A 70-residue minibinder against a glutamyl-tRNA reductase dimerisation domain

The target is the tetrapyrrole biosynthesis glutamyl-tRNA reductase dimerisation domain-containing protein from the Parcubacteria group, or possibly one domain of it.

Target sequence: MPTQIEQDILKELGIDSLPPERQEEVLTAMTEAVLKRIILRLVETLADEKRTQLEEVGHSGDSAKISQFLADNIPNYEELVREEAVKFKKDMQIMVDGLLA

Starting binder: MSALARILAKGPGNYTDEDKEVIVENWFESQSDEYERKARKYLDPEAIPLILKNLMKTQGEDNGNIIFSV

A model of the two together, with the target as the first chain:
Amino acid sequence: MPTQIEQDILKELGIDSLPPERQEEVLTAMTEAVLKRIILRLVETLADEKRTQLEEVGHSGDSAKISQFLADNIPNYEELVREEAVKFKKDMQIMVDGLLA
Amino acid sequence: MSALARILAKGPGNYTDEDKEVIVENWFESQSDEYERKARKYLDPEAIPLILKNLMKTQGEDNGNIIFSV
Repeated sequence: MPTQIEQDILKELGIDSLPPERQEEVLTAMTEAVLKRIILRLVETLADEKRTQLEEVGHSGDSAKISQFLADNIPNYEELVREEAVKFKKDMQIMVDGLLA
Repeated sequence: MSALARILAKGPGNYTDEDKEVIVENWFESQSDEYERKARKYLDPEAIPLILKNLMKTQGEDNGNIIFSV
């Protein structure tokens, strides 16, 4: 069952009447899109040496190491995440507005 | 003509809920593909999915659902 936040997003997208499995597919695609935008934003902040280190930590697959690396090397990364999420939502709203006429 | 192109040809205000799903998913996939391609300039392709999983995990309900809250 989607959370209240997810229900609000589905309503904004105009697909809240679709079957739950289709709604979940859409939310998954949205999450991947915004997170990849965030990854780019974070890696662009890092110097080349740190990008290599992030790559190594990322390859380990260890979530605790990845989270610690980001906190240590991008002290304001939560703000960068929020900024990119806001930009994504604005772009998404423009796209959605185009559907409705 | 692709399935997306046939749907888009209906025009604004004429889309079914199923049409909207196709358009929206295609837009999300296009965003995802574009930003992954850009990120590959800096990161090994194998590392990107693992970092993505970490970000998905930390985006949990308690304190990490910032992405959906805005």

Every structure and outcome here is a computed prediction, and no affinity has been measured.

1. The first trial makes four binder mutations: D17A, D44S, I51V and K57R. D17 hydrogen-bonds to target S17, D44 lies by the like-charged target E55, I51 touches target I39, L54 and G58, and K57 grazes target S63. Predicted binding is about the same, so the starting design remains the baseline. S44 gains side-chain hydrogen bonds to target E55 and H59, and R57 bonds to target S63. A17 loses its hydrogen bond, however, and the shorter V51 reaches only target I39. Gains and losses may cancel.

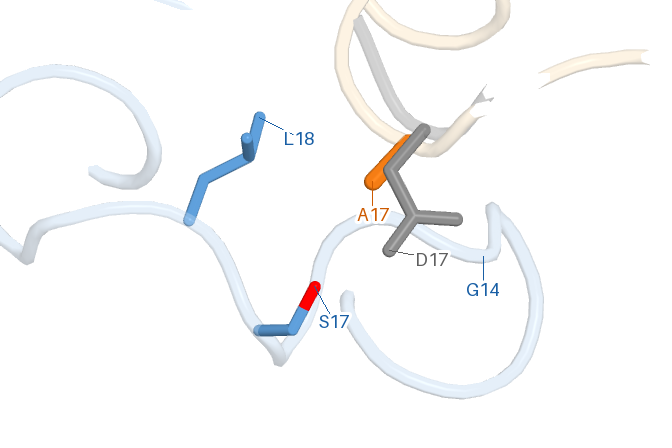
D17A near target G14, S17 and L18, with the old side chain gray, the new one orange and target residues blue. Only one of the repeated predictions is pictured each time, with dashes for its possible hydrogen bonds; the discussion ignores those that don't recur across predictions.

2. Q59H changes a residue in the binder's third helix that has no lasting contact with the target. The mutant is predicted to bind better and becomes the baseline. H59 hydrogen-bonds to target E78 and rests against V81. Histidine offers both a hydrogen-bond donor and a flat ring, which probably suits a spot where an acid adjoins a hydrophobic side chain. Nearby, binder E61 gains a bond to the backbone of target T28, though it also approaches the acidic target E6 and E24.

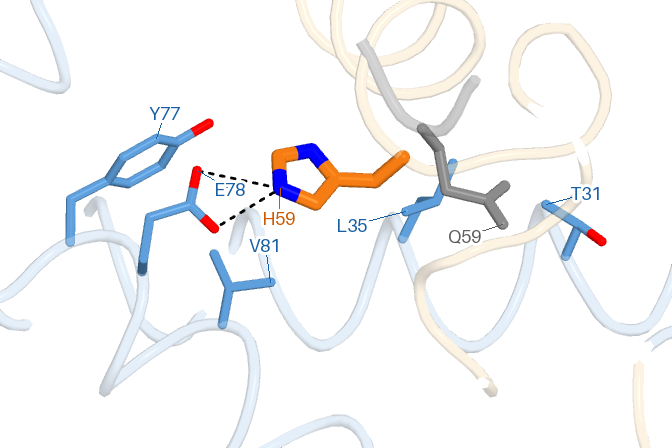
Q59H with target T31, L35, Y77, E78 and V81.

3. Y15N, E25K, Y35W and M56F come together. In the baseline, Y15 touches target L99, E25 sits near the target's own E25, Y35 lies across target K36, R37 and L40, and M56 meets target T31, E32 and L35. Predicted binding is weaker, and the set is dropped. K25 turns a repulsion into a salt bridge, while W35 and F56 keep the old partners. But N15 hardly reaches target L99, and binder G13 loses its backbone hydrogen bond to that residue. Loosening there may outweigh the better charge pairing, although no single mutation can be blamed.

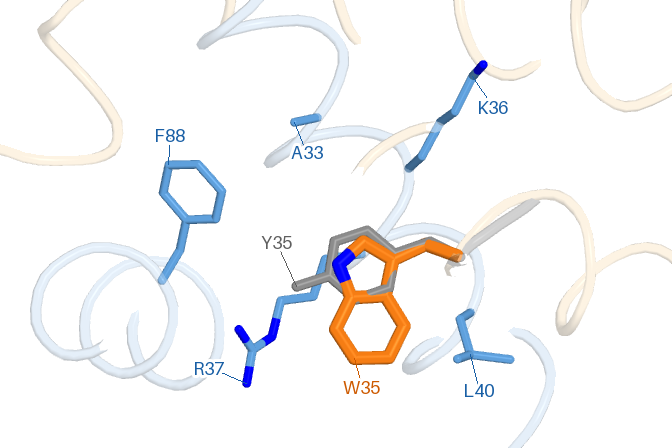
Y35W with target A33, K36, R37, L40 and F88.

4. N54Y replaces a third-helix asparagine that hydrogen-bonds to target S63 and S67 and touches I66. This variant is expected to be a weaker binder and is not kept. The tyrosine spreads over the same residues and reaches target L70, but bonds to neither serine. Binder H59 also switches its hydrogen bond from target E78 to Y77. In this setting, the extra surface apparently does not repay the lost polar contacts.

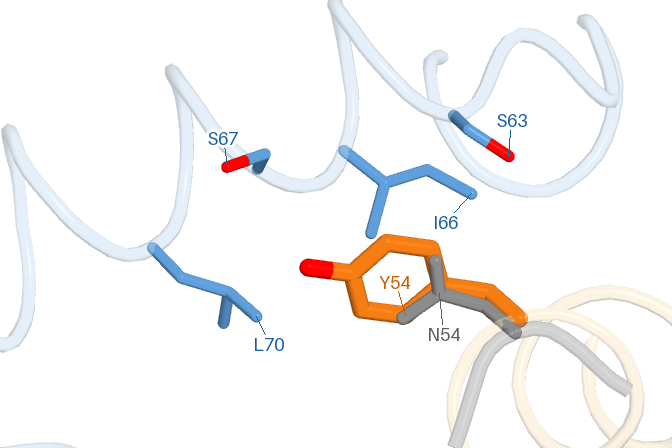
N54Y with target S63, I66, S67 and L70.

5. E61M alters the loop after the binder's third helix, where E61 hydrogen-bonds to target T28 and touches T31, close to the acidic E6 and E24. The design is predicted to bind worse, leaving the baseline unchanged. M61 only brushes target T31, and binder H59 loses its bond to target E78. The likely problem is that methionine removes the repulsion but also the hydrogen bonds, and finds little to lean on here.

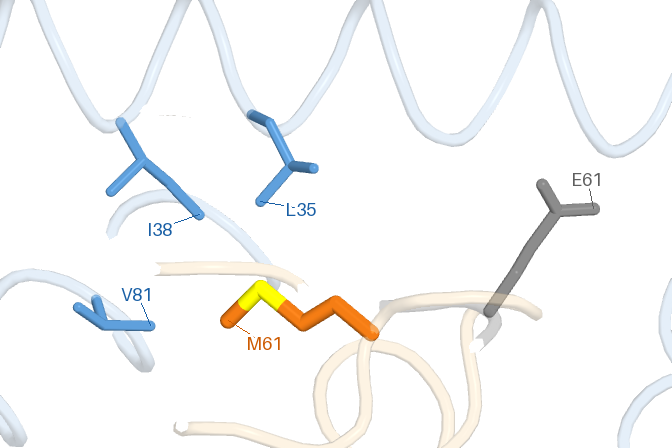
E61M, with the old binder laid onto the new pose and target L35, I38 and V81 drawn.

6. This trial combines D17A, E21L, Y42R and K57S. D17 bonds to target S17, E21 forms a salt bridge with target R22, Y42 covers target L40, V43, E44 and R51, and K57 skims target S63. Predicted binding weakens, so none is carried forward. A17 and L21 keep nonpolar contacts but lose the polar ones, and S57 has no steady partner. R42 gives up target L40 and E44 and puts its positive charge beside target R51, despite bonding to it through the backbone. That charge is a plausible culprit, but the binder's hold on target L99 also loosens.

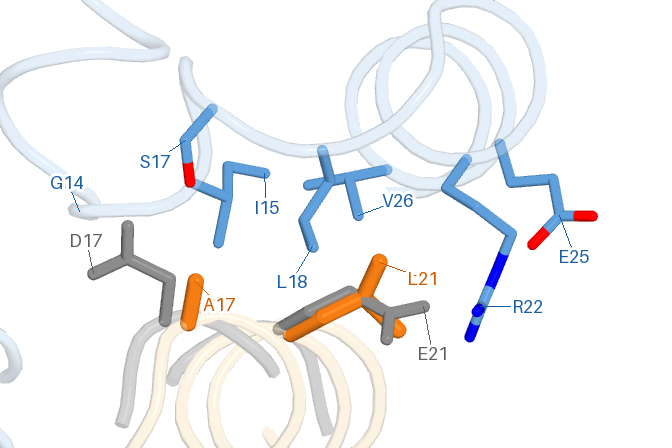
E21L and D17A with target G14, I15, S17, L18, R22, E25 and V26.

7. D17A, N54Y and E61M return, joined by F68L. D17 bonds to target S17, N54 to target S63 and S67, and E61 to target T28, while F68, in the binder's tail, contacts target I9, M30, V34 and F88. The combination is predicted to bind better, and all four mutations enter the baseline. L68 keeps target I9 and M30 and adds a backbone hydrogen bond to K89, while binder I67 picks up target V34 and L35. M61 now settles against target L27, T28 and T31, Y54 again reaches target L70, and A17 retains target L18. N54Y and E61M each weakened predicted binding alone, so context matters. The smaller leucine may let the tail reseat and make room for methionine, but F68L is never tested by itself.

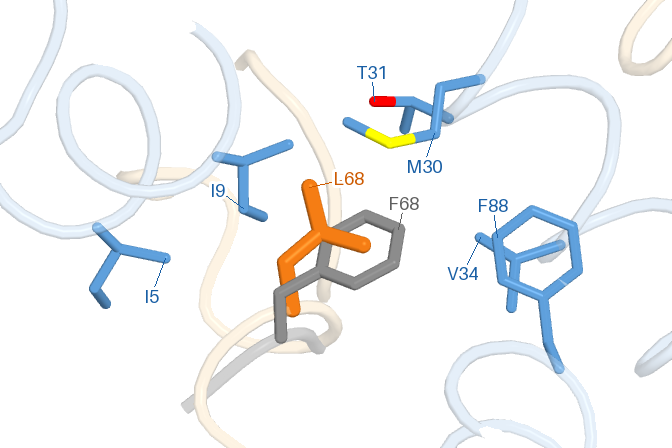
F68L with target I5, I9, M30, T31, V34 and F88.

8. S32A removes a hydroxyl from the binder's second helix, where S32 touches target A33 and hydrogen-bonds to K36. Predicted binding shows no clear change, and the baseline stands. Alanine keeps the A33 contact and loses the bond. That bond seems dispensable, perhaps because binder E36 already pairs with the same lysine.

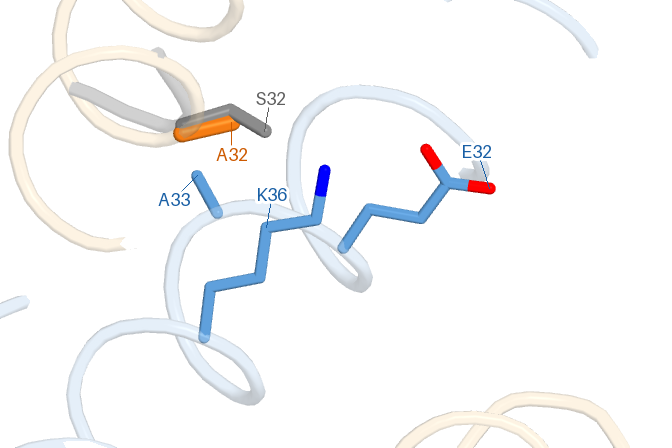
S32A with target E32, A33 and K36.

9. A39W enlarges a second-helix residue that only just reaches target I39 and L40. The result is expected to be a weaker binder and is set aside. The tryptophan contacts target K36, I39 and L40, but its neighbours rearrange. Binder Q31 loses its bond to target R37, which binder Y35 takes up, and binder S32 loses its bond to target K36. The bulky ring probably disturbs the seating of the helix, so more contact at one position need not help the whole.

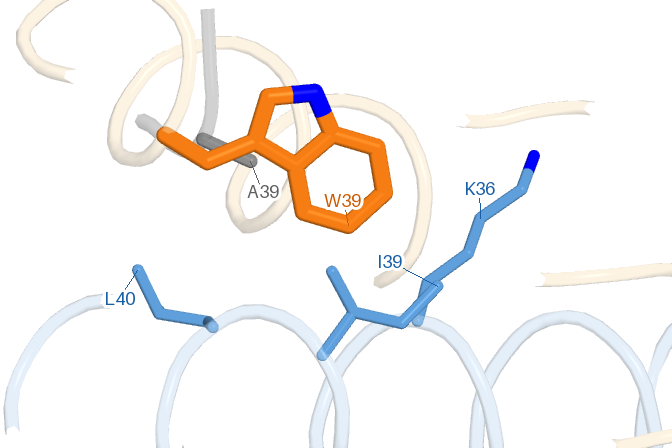
A39W with target K36, I39 and L40.

10. I51L reshapes a third-helix side chain that rests on target I39 and L54. The mutant is predicted to bind about as well as the baseline, which is retained. Leucine keeps both partners and also reaches target G58 and I66. This hydrophobic patch appears to accept either shape, and the added contacts bring no evident benefit.

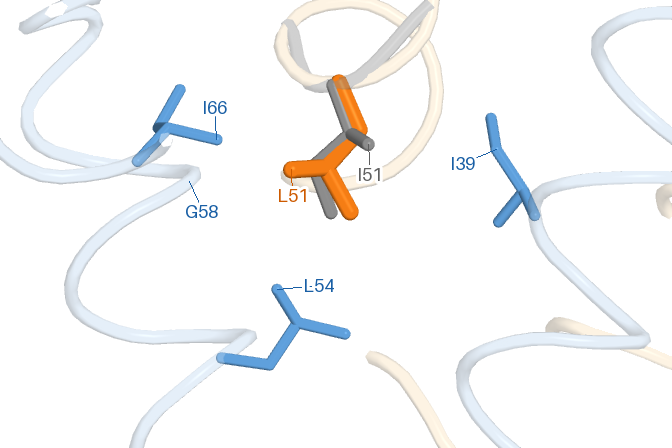
I51L with target I39, L54, G58 and I66.

11. The mutations are K41R, D44S, H59M and M61E. K41 has no stable partner, D44 bonds to target E55 and H59, binder H59 touches target Y77 and bonds to E78, and M61 lies on target L27, T28 and T31. Predicted binding is weaker, and the baseline stays. R41 remains unengaged and S44 keeps both partners. M59 meets target Y77 and V81 but cannot replace the bond to E78, and E61 makes no lasting contact. Positions 59 and 61 are the likeliest causes, though their effects cannot be separated.

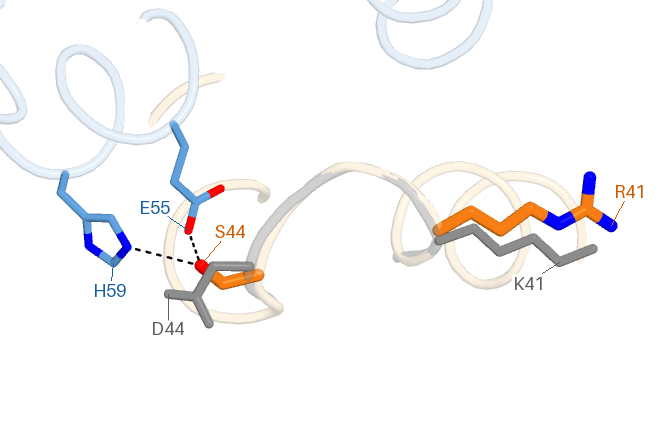
D44S and K41R with target E55 and H59.

12. F28V, L52I, L55D and M61Y are made together. F28 sits among target L13, V26, A29, M30, F88 and M92. L52 touches target E32, L35 and K36, L55 touches target L35 and I39, and M61 touches target L27, T28 and T31. The design is predicted to bind far worse and is discarded. I52 keeps its partners, but V28 loses target L13, V26 and M92, and Y61 finds no steady contact. D55 leaves its hydrophobic partners for target L70 and Y77, bonding to the tyrosine. Shrinking a central aromatic and putting a charge on a nonpolar face could each be costly.

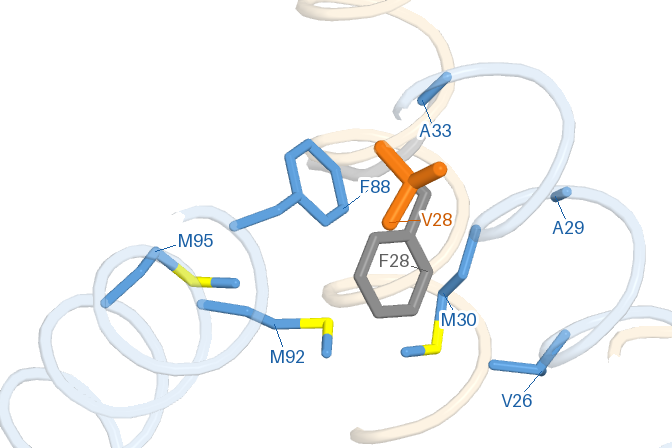
F28V with target V26, A29, M30, A33, F88, M92 and M95.

13. Y54H exchanges the ring that lies over target S63, I66, S67 and L70. Predicted binding is essentially unchanged, so tyrosine stays. Histidine loses L70 but hydrogen-bonds to both serines, as the original asparagine did. In this background, polar bonds and broader packing appear to be interchangeable.

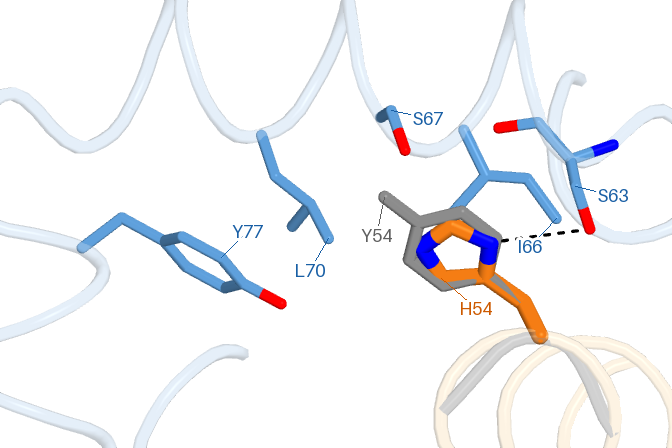
Y54H with target S63, I66, S67, L70 and Y77.

14. E21Q neutralises a second-helix residue that touches target L18 and forms a salt bridge with R22, while sitting near the acidic E25. The variant is expected to be neither a stronger nor a weaker binder and is not adopted. Glutamine loses the bridge, hydrogen-bonds to target E25 and touches V26. With opposite target charges on either side, the glutamate's attraction and repulsion may roughly balance.

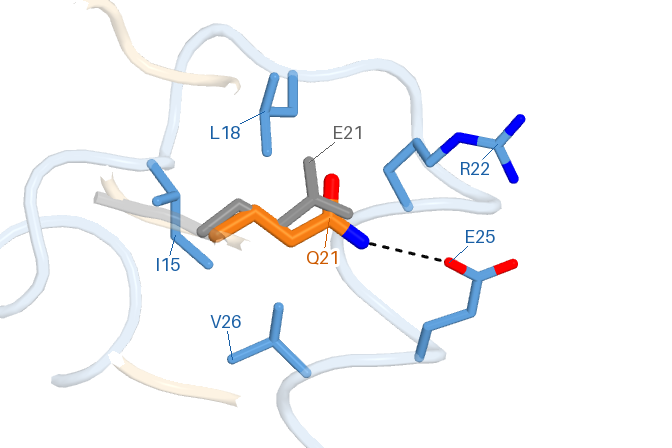
E21Q with target I15, L18, R22, E25 and V26.

15. This trial introduces E21F, I23M, Q31N and D44Q. E21 pairs with target R22, I23 touches target L99, Q31 bonds to target R37, and D44 bonds to target E55 and H59. Predicted binding is again similar, and the baseline holds. F21 lies along target L18, R22, E25 and V26, M23 adds target L100, and N31 preserves the R37 bond. Q44 keeps its backbone bond to target E55 but loses H59. These positions seem tolerant, although opposing effects could be hidden.

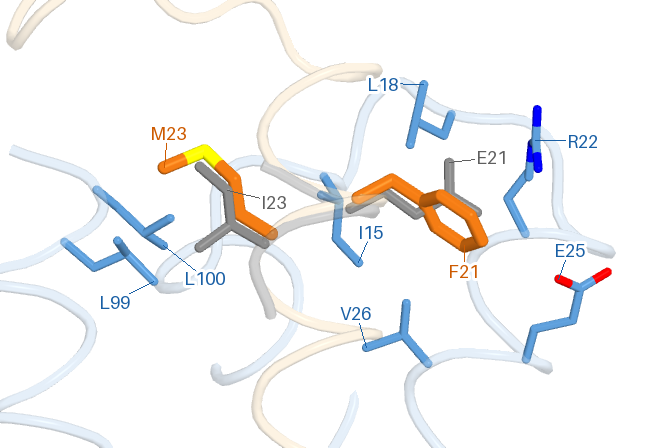
E21F and I23M with target I15, L18, R22, E25, V26, L99 and L100.

16. L68T changes the tail leucine, which contacts target I9 and M30 and bonds through its backbone to K89. Predicted binding is far weaker, and the mutation is rejected. Threonine loses all of these and touches only target I5. Binder M61 also loses target T28 and T31, and binder H59 trades its bond to target E78 for one to Y77. A short, polar side chain probably cannot fill this hydrophobic site, and the spreading losses suggest that position 68 anchors the surrounding loop.

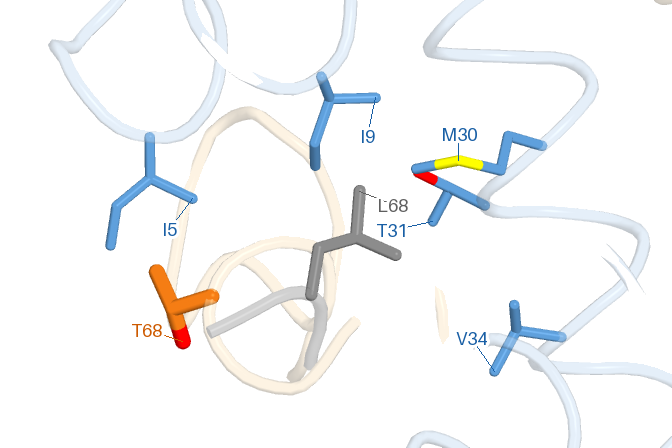
L68T with target I5, I9, M30, T31 and V34.

The best design is the baseline from trial 7, carrying D17A, N54Y, Q59H, E61M and F68L. It is predicted to bind far better than the starting design, and its interface is modelled with confidence.

Final binder: MSALARILAKGPGNYTAEDKEVIVENWFESQSDEYERKARKYLDPEAIPLILKYLMKTHGMDNGNIILSV

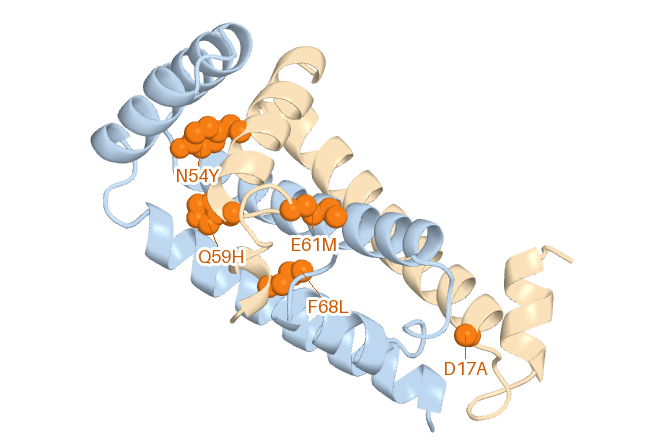
The final complex, with the target pale blue, the binder pale orange and side chains that differ from the start as orange spheres.

For this target, the predictions favor a broad hydrophobic interface supported by well-placed hydrogen bonds. The clearest single-mutation evidence is for a sizeable nonpolar residue such as leucine at binder position 68, against target I9 and M30, and for histidine at 59, beside target E78. Methionine at 61 and tyrosine at 54 are favored only in the combination that includes L68, where histidine serves equally at 54.

The modelled core also rests on binder W27 and F28 against target F88 and M92, and on binder L52, L55 and I67 around target L35, though none of these is tested alone. Binder position 51 accepts isoleucine or leucine, 32 accepts serine or alanine, and 21 and 44 appear flexible. The predictions argue against a short polar residue at 68 and a bulky one at 39. Less directly, since the evidence comes from combined mutations, they also discourage shrinking F28, putting a charge at 55, placing arginine at 42 beside target R51, and loosening the contacts with target L99.